Interface mutations in a minibinder designed against an Asgard ArsR family regulator

The binder covers a largely helical surface of an ArsR family transcriptional regulator from the Asgard group. This surface is rich in serines, interspersed with valines, a histidine and charged residues, and extends onto neighbouring strands and a loop. The binder is a helical miniprotein of 73 residues.

Target sequence: MAKIFEYMLNHSHISPGKRKVMEPINLTESDIEELSKVFQTLSDPSRLRIIEILTQDENITVSEIAERVNLSVSSVSHQLSKLKDRGFVGAKKIGRKAIYRVKDDCIYSILRRATVHVRDQ

Starting binder sequence: MKTITKEQAEEIAKELVEMVKEGDKKLDVIHAAIYYIKEIFGISSDDDEKFEKNAAALDKYAQEIYDIALANQ

Predicted structure:
């Protein structure tokens, strides 16, 4: 990596002055509040581990998640309810059981890109 | 700390007897009981303080409800 990076700096064919332009982000106060809630929700290590498990197993029950993360069923259930109300996961009831899954690609993509960032540090 | 009456516990247990008869895992029955208890306690997903204050009660009553359902199968 260091050798390849140094080569690219010395032998770059990218035109001088041409670089990736970051488009401005324009946030309302409402956007700031809602984004803050999203990241606050994702900041808990236990919730991150729960999301990870849901990406790996689409048919896992709350009790099975609790066993895997070694937390009480009440704690996992509460954290999943928070994730559901924030739109991170969906739930379907099969009988008296709830099956959770990651709801949309946006949160999944956020976590994947954040993982790349963390690994590049 | 929130509580559940004996009558409430028995009513919830009746709802769960079929899970026990069908051989569902204990923790799956416990999870179902917690769902009913959270409704009675009024614990919303955004109220971490209320959840933390009542977490021990949730676990205690869920176990009691499971025991009642197990005895009534």
């Amino acid at each position: 990596m260091a050798k390849i990076f140094e080569y690219m700096l010395n032998h770059s064919h990218i035109s001088p002055g041409k670089r990736k332009v970051m488009e401005p982000i324009n946030l309302t106060e409402s956007d700031i509040e809602e984004l803050s809630k999203v990241f606050q929700t994702l900041s808990d290590p236990s919730r991150l581990r729960i999301i990870e498990i849901l990406t790996q197993d689409e048919n896992i029950t709350v009790s099975e998640i609790a066993e895997r993360v070694n937390l009480s069923v009440s704690s996992v259930s509460h954290q999943l309810s928070k994730l559901k109300d924030r739109g991170f996961v969906g739930a379907k009831k099969i009988g008296r059981k709830a099956i959770y899954r990651v709801k949309d690609d946006c949160i999944y993509s956020i976590l994947r890109r954040a993982t790349v960032h963390v690994r590049d540090q | 700390m929130k509580t559940i009456t004996k009558e409430q516990a028995e009513e919830i247990a009746k709802e769960l007897v079929e899970m026990v008869k069908e051989g569902d895992k204990k923790l799956d029955v416990i999870h179902a009981a917690i769902y009913y208890i959270k409704e009675i306690f009024g614990i919303s997903s955004d109220d971490d303080e209320k959840f933390e204050k009542n977490a021990a009660a949730l676990d205690k009553y869920a176990q009691e409800i499971y025991d009642i359902a197990l005895a009534n199968q």

All effects described here are judged from the interfaces of computed structures, and neither structures nor outcomes are measured. Every mutation is in the binder, and each mutant is made from and compared with the template, the best design up to that point.

The first mutant has isoleucine in place of His31, which lies in helix 2 against the target's Val62 and Val73. Predicted affinity decreases sharply, and the binder cannot be placed reliably. Although valines might seem to invite a hydrophobic partner, the site may need histidine's flat, polar ring.

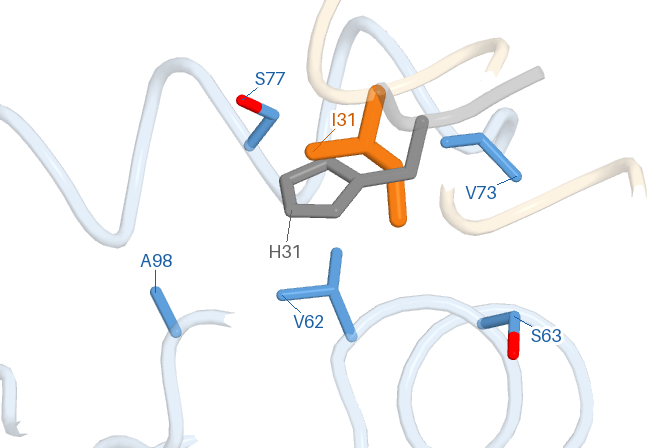
Isoleucine in place of His31 near the target's Val62, Val73 and Ser77, with the old side chain gray, the new one orange and target residues blue. Here and below, any dashes link polar atoms that lie close in one sampled model; a bond that most other predictions lack is treated as absent in the text.

The next mutant has glycine in place of Asp28, a helix 2 residue that hydrogen-bonds to the target's Ser63 and forms a salt bridge with its Lys97. It is a far poorer predicted binder, with no dependable pose. Glycine removes the carboxylate behind both interactions and may also loosen the helix.

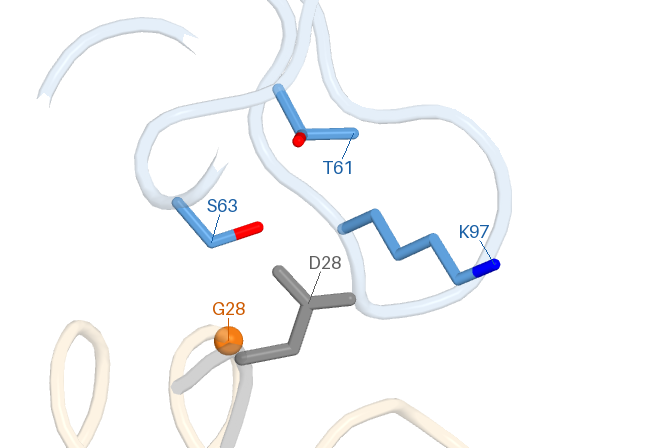
Glycine in place of Asp28, with the target's Thr61, Ser63 and Lys97.

Three mutations come together: glutamate in place of Asp28, asparagine in place of Ala32 and lysine in place of Asp46. Asp28 engages the target's Ser63 and Lys97, Ala32 in helix 2 has no consistent partner, and Asp46, in a loop, pairs with the target's Arg86. The mutant comes out far behind in the prediction, its position uncertain. Glutamate may reach too far, or lysine may repel Arg86, but the effects cannot be separated.

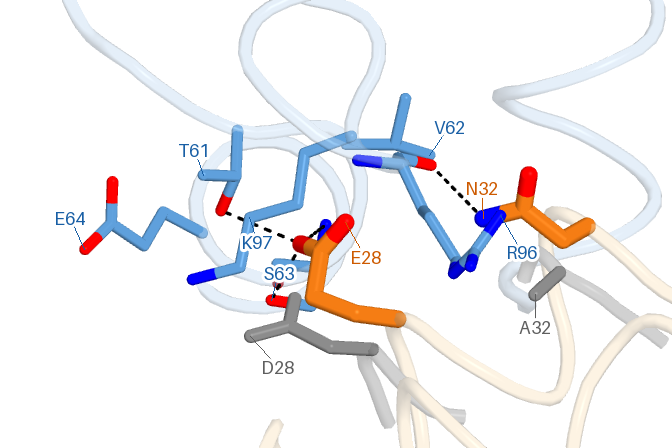
Glutamate in place of Asp28 and asparagine in place of Ala32, near the target's Ser63, Arg96 and Lys97.

Glutamine in place of Asp46 removes the charge that pairs with the target's Arg86. This is predicted to be harmless, though without benefit. Gln46 only grazes the target's Asp85, and the binder's Ser45 stops packing against that residue. The salt bridge apparently contributes little, perhaps because water competes for both charges.

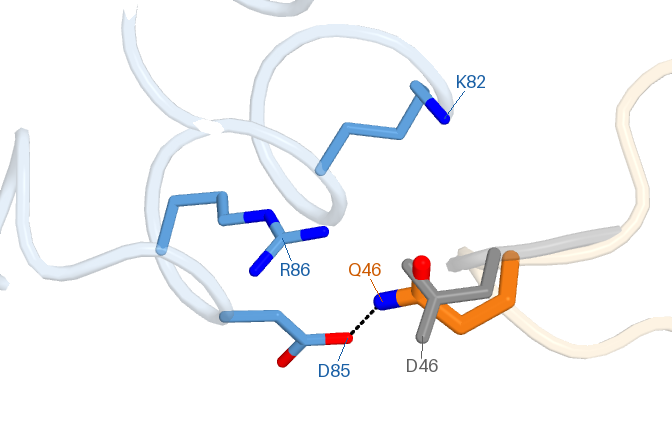
Glutamine in place of Asp46, with the target's Lys82, Asp85 and Arg86.

With serine in place of Asp28, a hydroxyl replaces the carboxylate that meets the target's Ser63 and Lys97. Predicted affinity is much lower, and no reliable complex emerges. Taken with the glycine mutant, this suggests that the position needs aspartate's reach and hydrogen-bonding ability, which a small polar group does not supply.

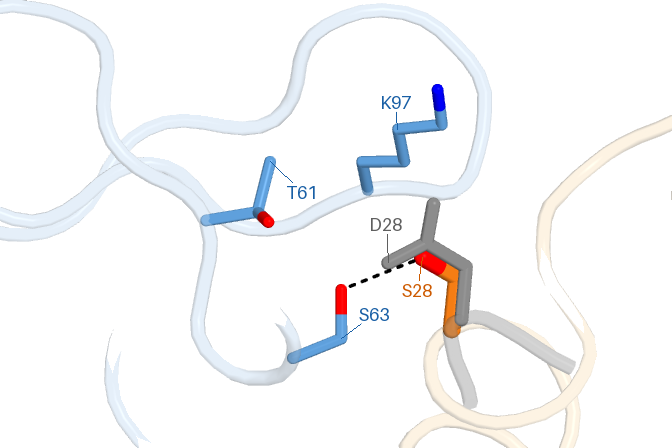
Serine in place of Asp28, with the target's Thr61, Ser63 and Lys97.

In helix 3, asparagine in place of Leu58 changes a side chain that rests against the target's Ser74. The mutation is predicted to be very harmful and leaves the binding mode unresolved. So modest a contact hardly explains the loss, and leucine may also support the binder's own fold.

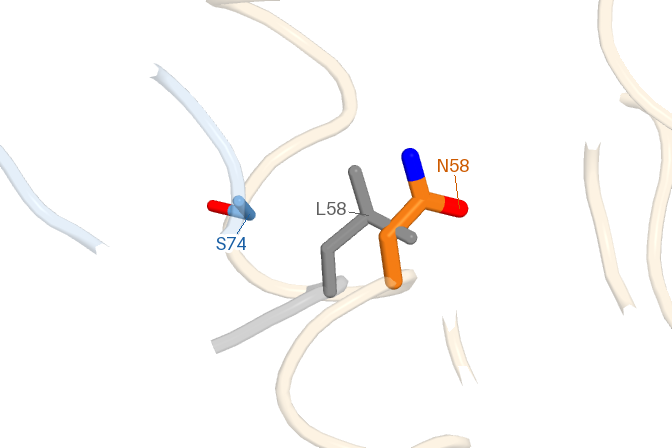
Asparagine in place of Leu58, beside the target's Ser74.

Another mutant carries phenylalanine in place of Leu27, which packs from helix 2 against the target's Glu67 and Val73. It is a poorer predicted binder and lacks a trustworthy pose. The rigid aromatic ring is probably too bulky for the space.

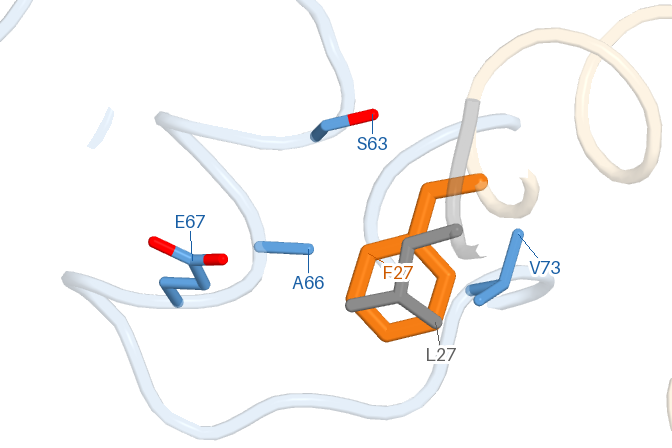
Phenylalanine in place of Leu27, with the target's Ser63, Ala66, Glu67 and Val73.

Alanine in place of Leu27 shortens the same side chain, the one touching the target's Glu67 and Val73. Predicted affinity increases, and this mutant becomes the template. Ala27 sits against the target's Ser63, as does the binder's Lys25, while the binder's Asp24 now packs against the target's Lys97. Asp28 gains a hydrogen bond to the backbone of the target's Val62 but gives up its salt bridge with Lys97, and His31 leaves the target's Val73. A smaller residue probably lets helix 2 settle into a better position.

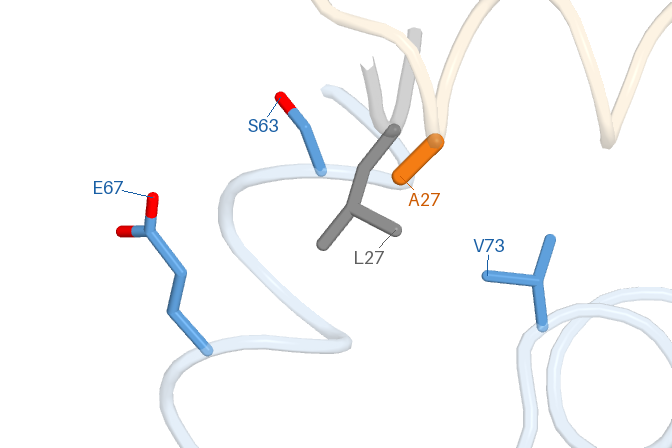
Alanine in place of Leu27, with the target's Ser63, Glu67 and Val73.

The next mutant combines glutamine in place of Met19, tyrosine in place of Asp24 and tryptophan in place of Asp46. Met19, in helix 1, lies against the target's Arg96 and Lys97, while the loop residues Asp24 and Asp46 form salt bridges with the target's Lys97 and Arg86, respectively. Predicted affinity is essentially unchanged, so the template is kept. Gln19 and Tyr24 both hydrogen-bond to the backbone of Arg96, and Trp46 spreads across the target's Gln40, Thr41, Arg47, Lys82, Asp85 and Arg86. These gains may be offset by the lost salt bridges and by reduced packing at the binder's Asp28. A broader interface is not necessarily a better one.

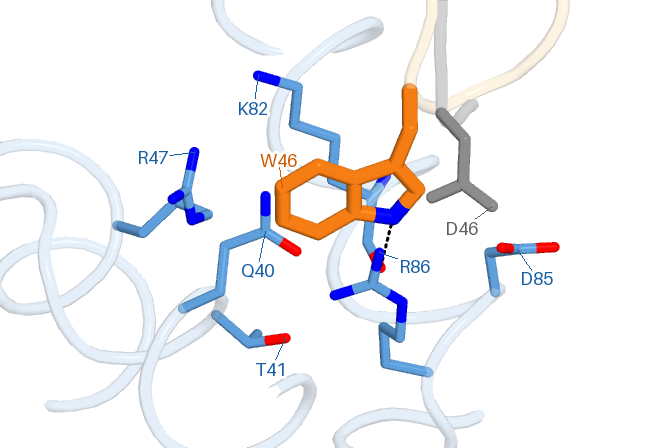
Tryptophan in place of Asp46, with the target's Gln40, Thr41, Arg47, Lys82, Asp85 and Arg86.

Glutamate in place of His31 alters a residue that, in the current template, touches the target's Val62 and hydrogen-bonds to its Ser77 and Tyr100. Predicted affinity decreases steeply, and the model finds no convincing arrangement. Since neither isoleucine nor glutamate substitutes, the site probably depends on a ring that can both pack and form hydrogen bonds.

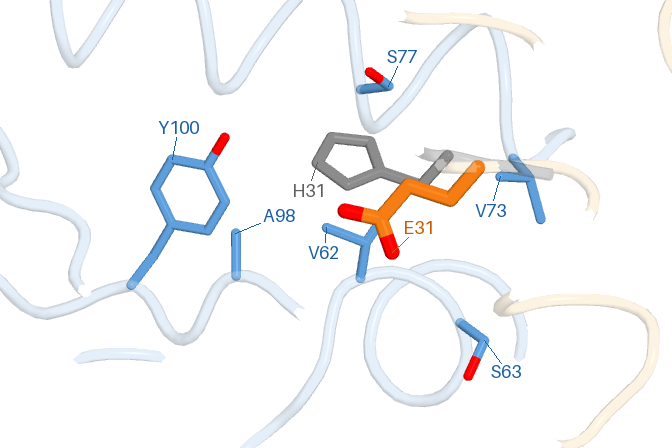
Glutamate in place of His31, with the target's Val62, Ser77 and Tyr100.

Tyrosine in place of Asp59 changes a helix 3 residue that hydrogen-bonds to the target's Ser74. In the prediction this mutant comes out far behind, without a well-defined pose. A large ring is unlikely to reproduce the close approach of a short carboxylate to the serine.

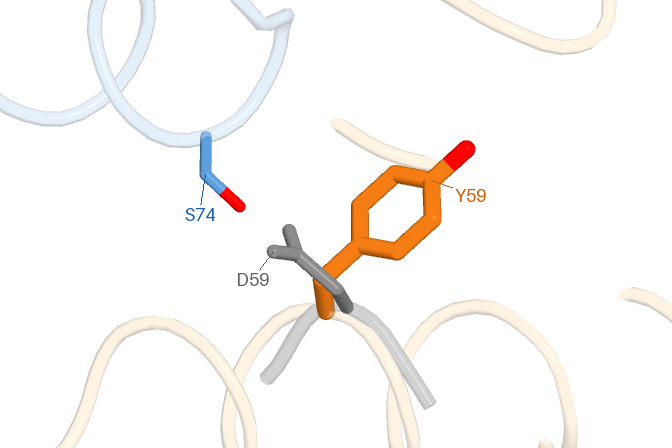
Tyrosine in place of Asp59, beside the target's Ser74.

Methionine in place of Ile30 modifies a helix 2 contact with the target's Val73. The result is a much better predicted binder, which becomes the template. Met30 still touches Val73, and the new contacts appear in helix 3. Leu58 regains its packing against the target's Ser74, and Asp59 adds both packing and a hydrogen bond to that serine's backbone. The flexible, unbranched methionine may fit around Val73 in a way that lets helix 3 approach more closely.

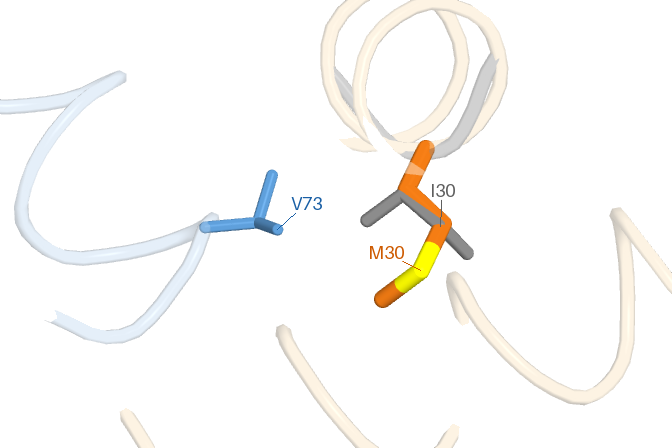
Methionine in place of Ile30, beside the target's Val73.

A further mutant has leucine in place of Tyr35, phenylalanine in place of Lys38 and proline in place of Ser45. In helix 2, Tyr35 makes no lasting target contact and Lys38 hydrogen-bonds to the target's His78. Ser45, in the following loop, touches the target's Ser81 and hydrogen-bonds to its Asp85. The combination is predicted to be helpful, and all three mutations enter the template. Leu35 brushes Ser81, Phe38 packs against the target's Ser77 and His78, and Pro45 lies against Ser81 and Asp85. The binder's Leu16 also reaches the target's Arg96, while Asp46 comes close to the like-charged Asp85. Nonpolar packing and a stiffer loop may outweigh the lost hydrogen bonds, but no single mutation can be credited.

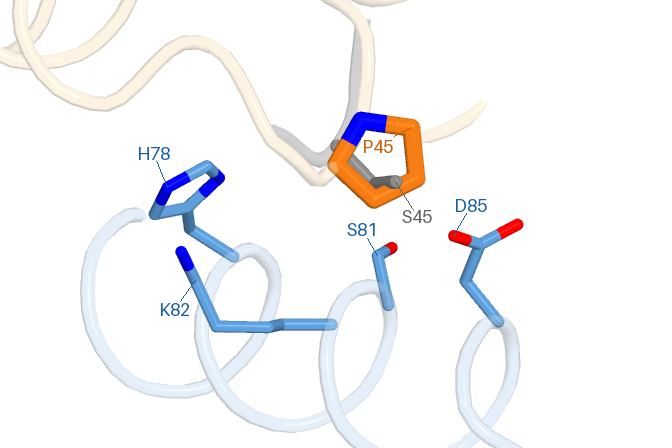
Proline in place of Ser45, with the target's His78, Ser81, Lys82 and Asp85.

Glutamate in place of Ala55 lengthens a helix 3 residue that only skims the target's Ser74. Predicted affinity stays about level, and the mutation is not retained. Glu55 hydrogen-bonds to the target's Ser72, a bond that may merely repay the cost of displacing water and restraining a flexible side chain.

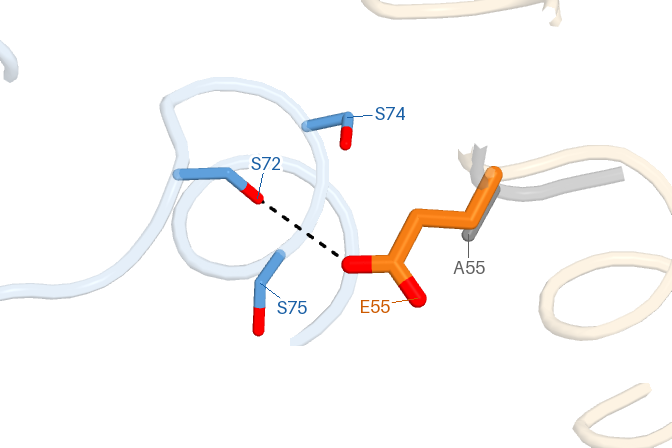
Glutamate in place of Ala55, with the target's Ser72, Ser74 and Ser75.

Glycine in place of Asp46 removes a side chain that pairs with the target's Arg86 but also lies near its Asp85. The change is predicted to be harmless, and with no gain the template stands. Gly46 has no persistent partner. Attraction and repulsion may roughly cancel here, and the result agrees with the glutamine mutant in suggesting that this position matters little.

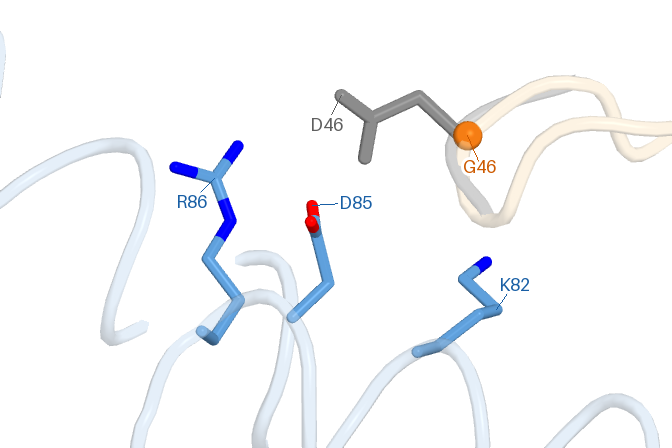
Glycine in place of Asp46, with the target's Lys82, Asp85 and Arg86.

Glutamine in place of Ile34 puts a polar group where helix 2 packs against the target's Val73, Ser74 and Ser77. Predicted affinity is lower. Gln34 keeps both serine contacts but loses the valine, suggesting that hydrophobic packing against Val73 is the valuable part.

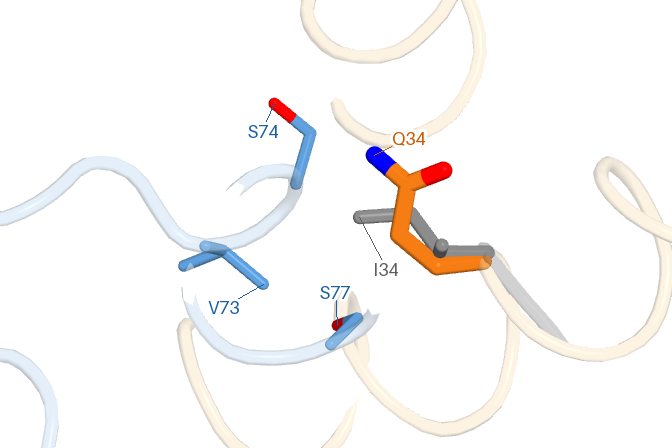
Glutamine in place of Ile34, with the target's Val73, Ser74 and Ser77.

Leucine in place of Phe51 removes a helix 3 ring that covers the target's Ser74, Ser75 and His78. This mutant is a far poorer predicted binder. Leu51 reaches only His78, and the binder's Phe38 loses the target's Ser77. New contacts from the binder's Pro45 and Asp48 around His78 do not compensate. The broad aromatic face is probably needed to span this stretch of target helix.

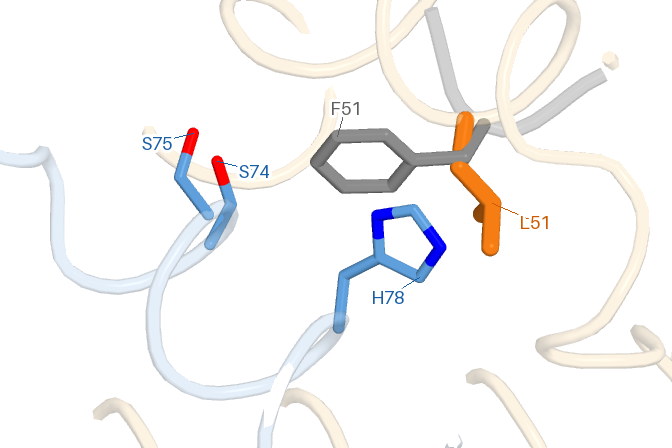
Leucine in place of Phe51, with the target's Ser74, Ser75 and His78.

The best design overall is therefore the template carrying Ala27, Met30, Leu35, Phe38 and Pro45. Its predicted affinity is far higher than that of the starting design, and its interface is modelled with confidence.

Final binder sequence: MKTITKEQAEEIAKELVEMVKEGDKKADVMHAAILYIFEIFGISPDDDEKFEKNAAALDKYAQEIYDIALANQ

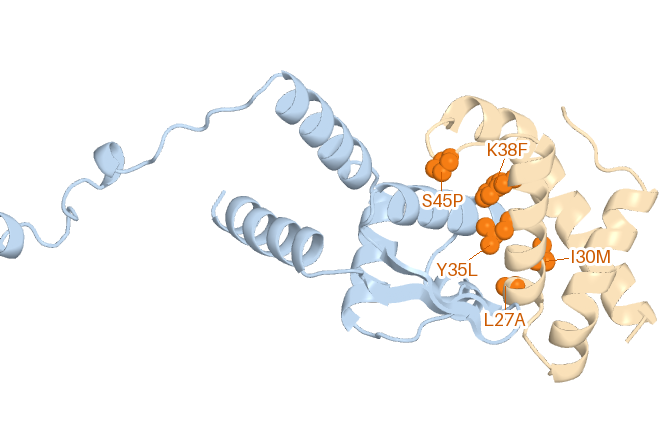
The final complex, with the target pale blue, the binder pale orange and side chains that differ from the start shown as orange spheres.

For this target, the predictions favor a binder that combines precise hydrogen bonds with close packing. The polar anchors are Asp28 at the target's Val62 and Ser63, His31 at its Ser77 and Tyr100, and Asp59 at its Ser74. Packing is best served by flexible methionine at binder position 30 and hydrophobic isoleucine at 34, both against the target's Val73, with an aromatic ring at 51 across its Ser74, Ser75 and His78. Position 58 favors leucine, position 27 a small side chain, and Leu35, Phe38 and Pro45 are supported as a set.

The predictions argue against replacing the polar anchors, adding bulk at 27, placing polar amides at 34 or 58, and shrinking the ring at 51. Position 46 is tolerant, and neither its salt bridge nor an added hydrogen bond from position 55 brings an evident predicted gain.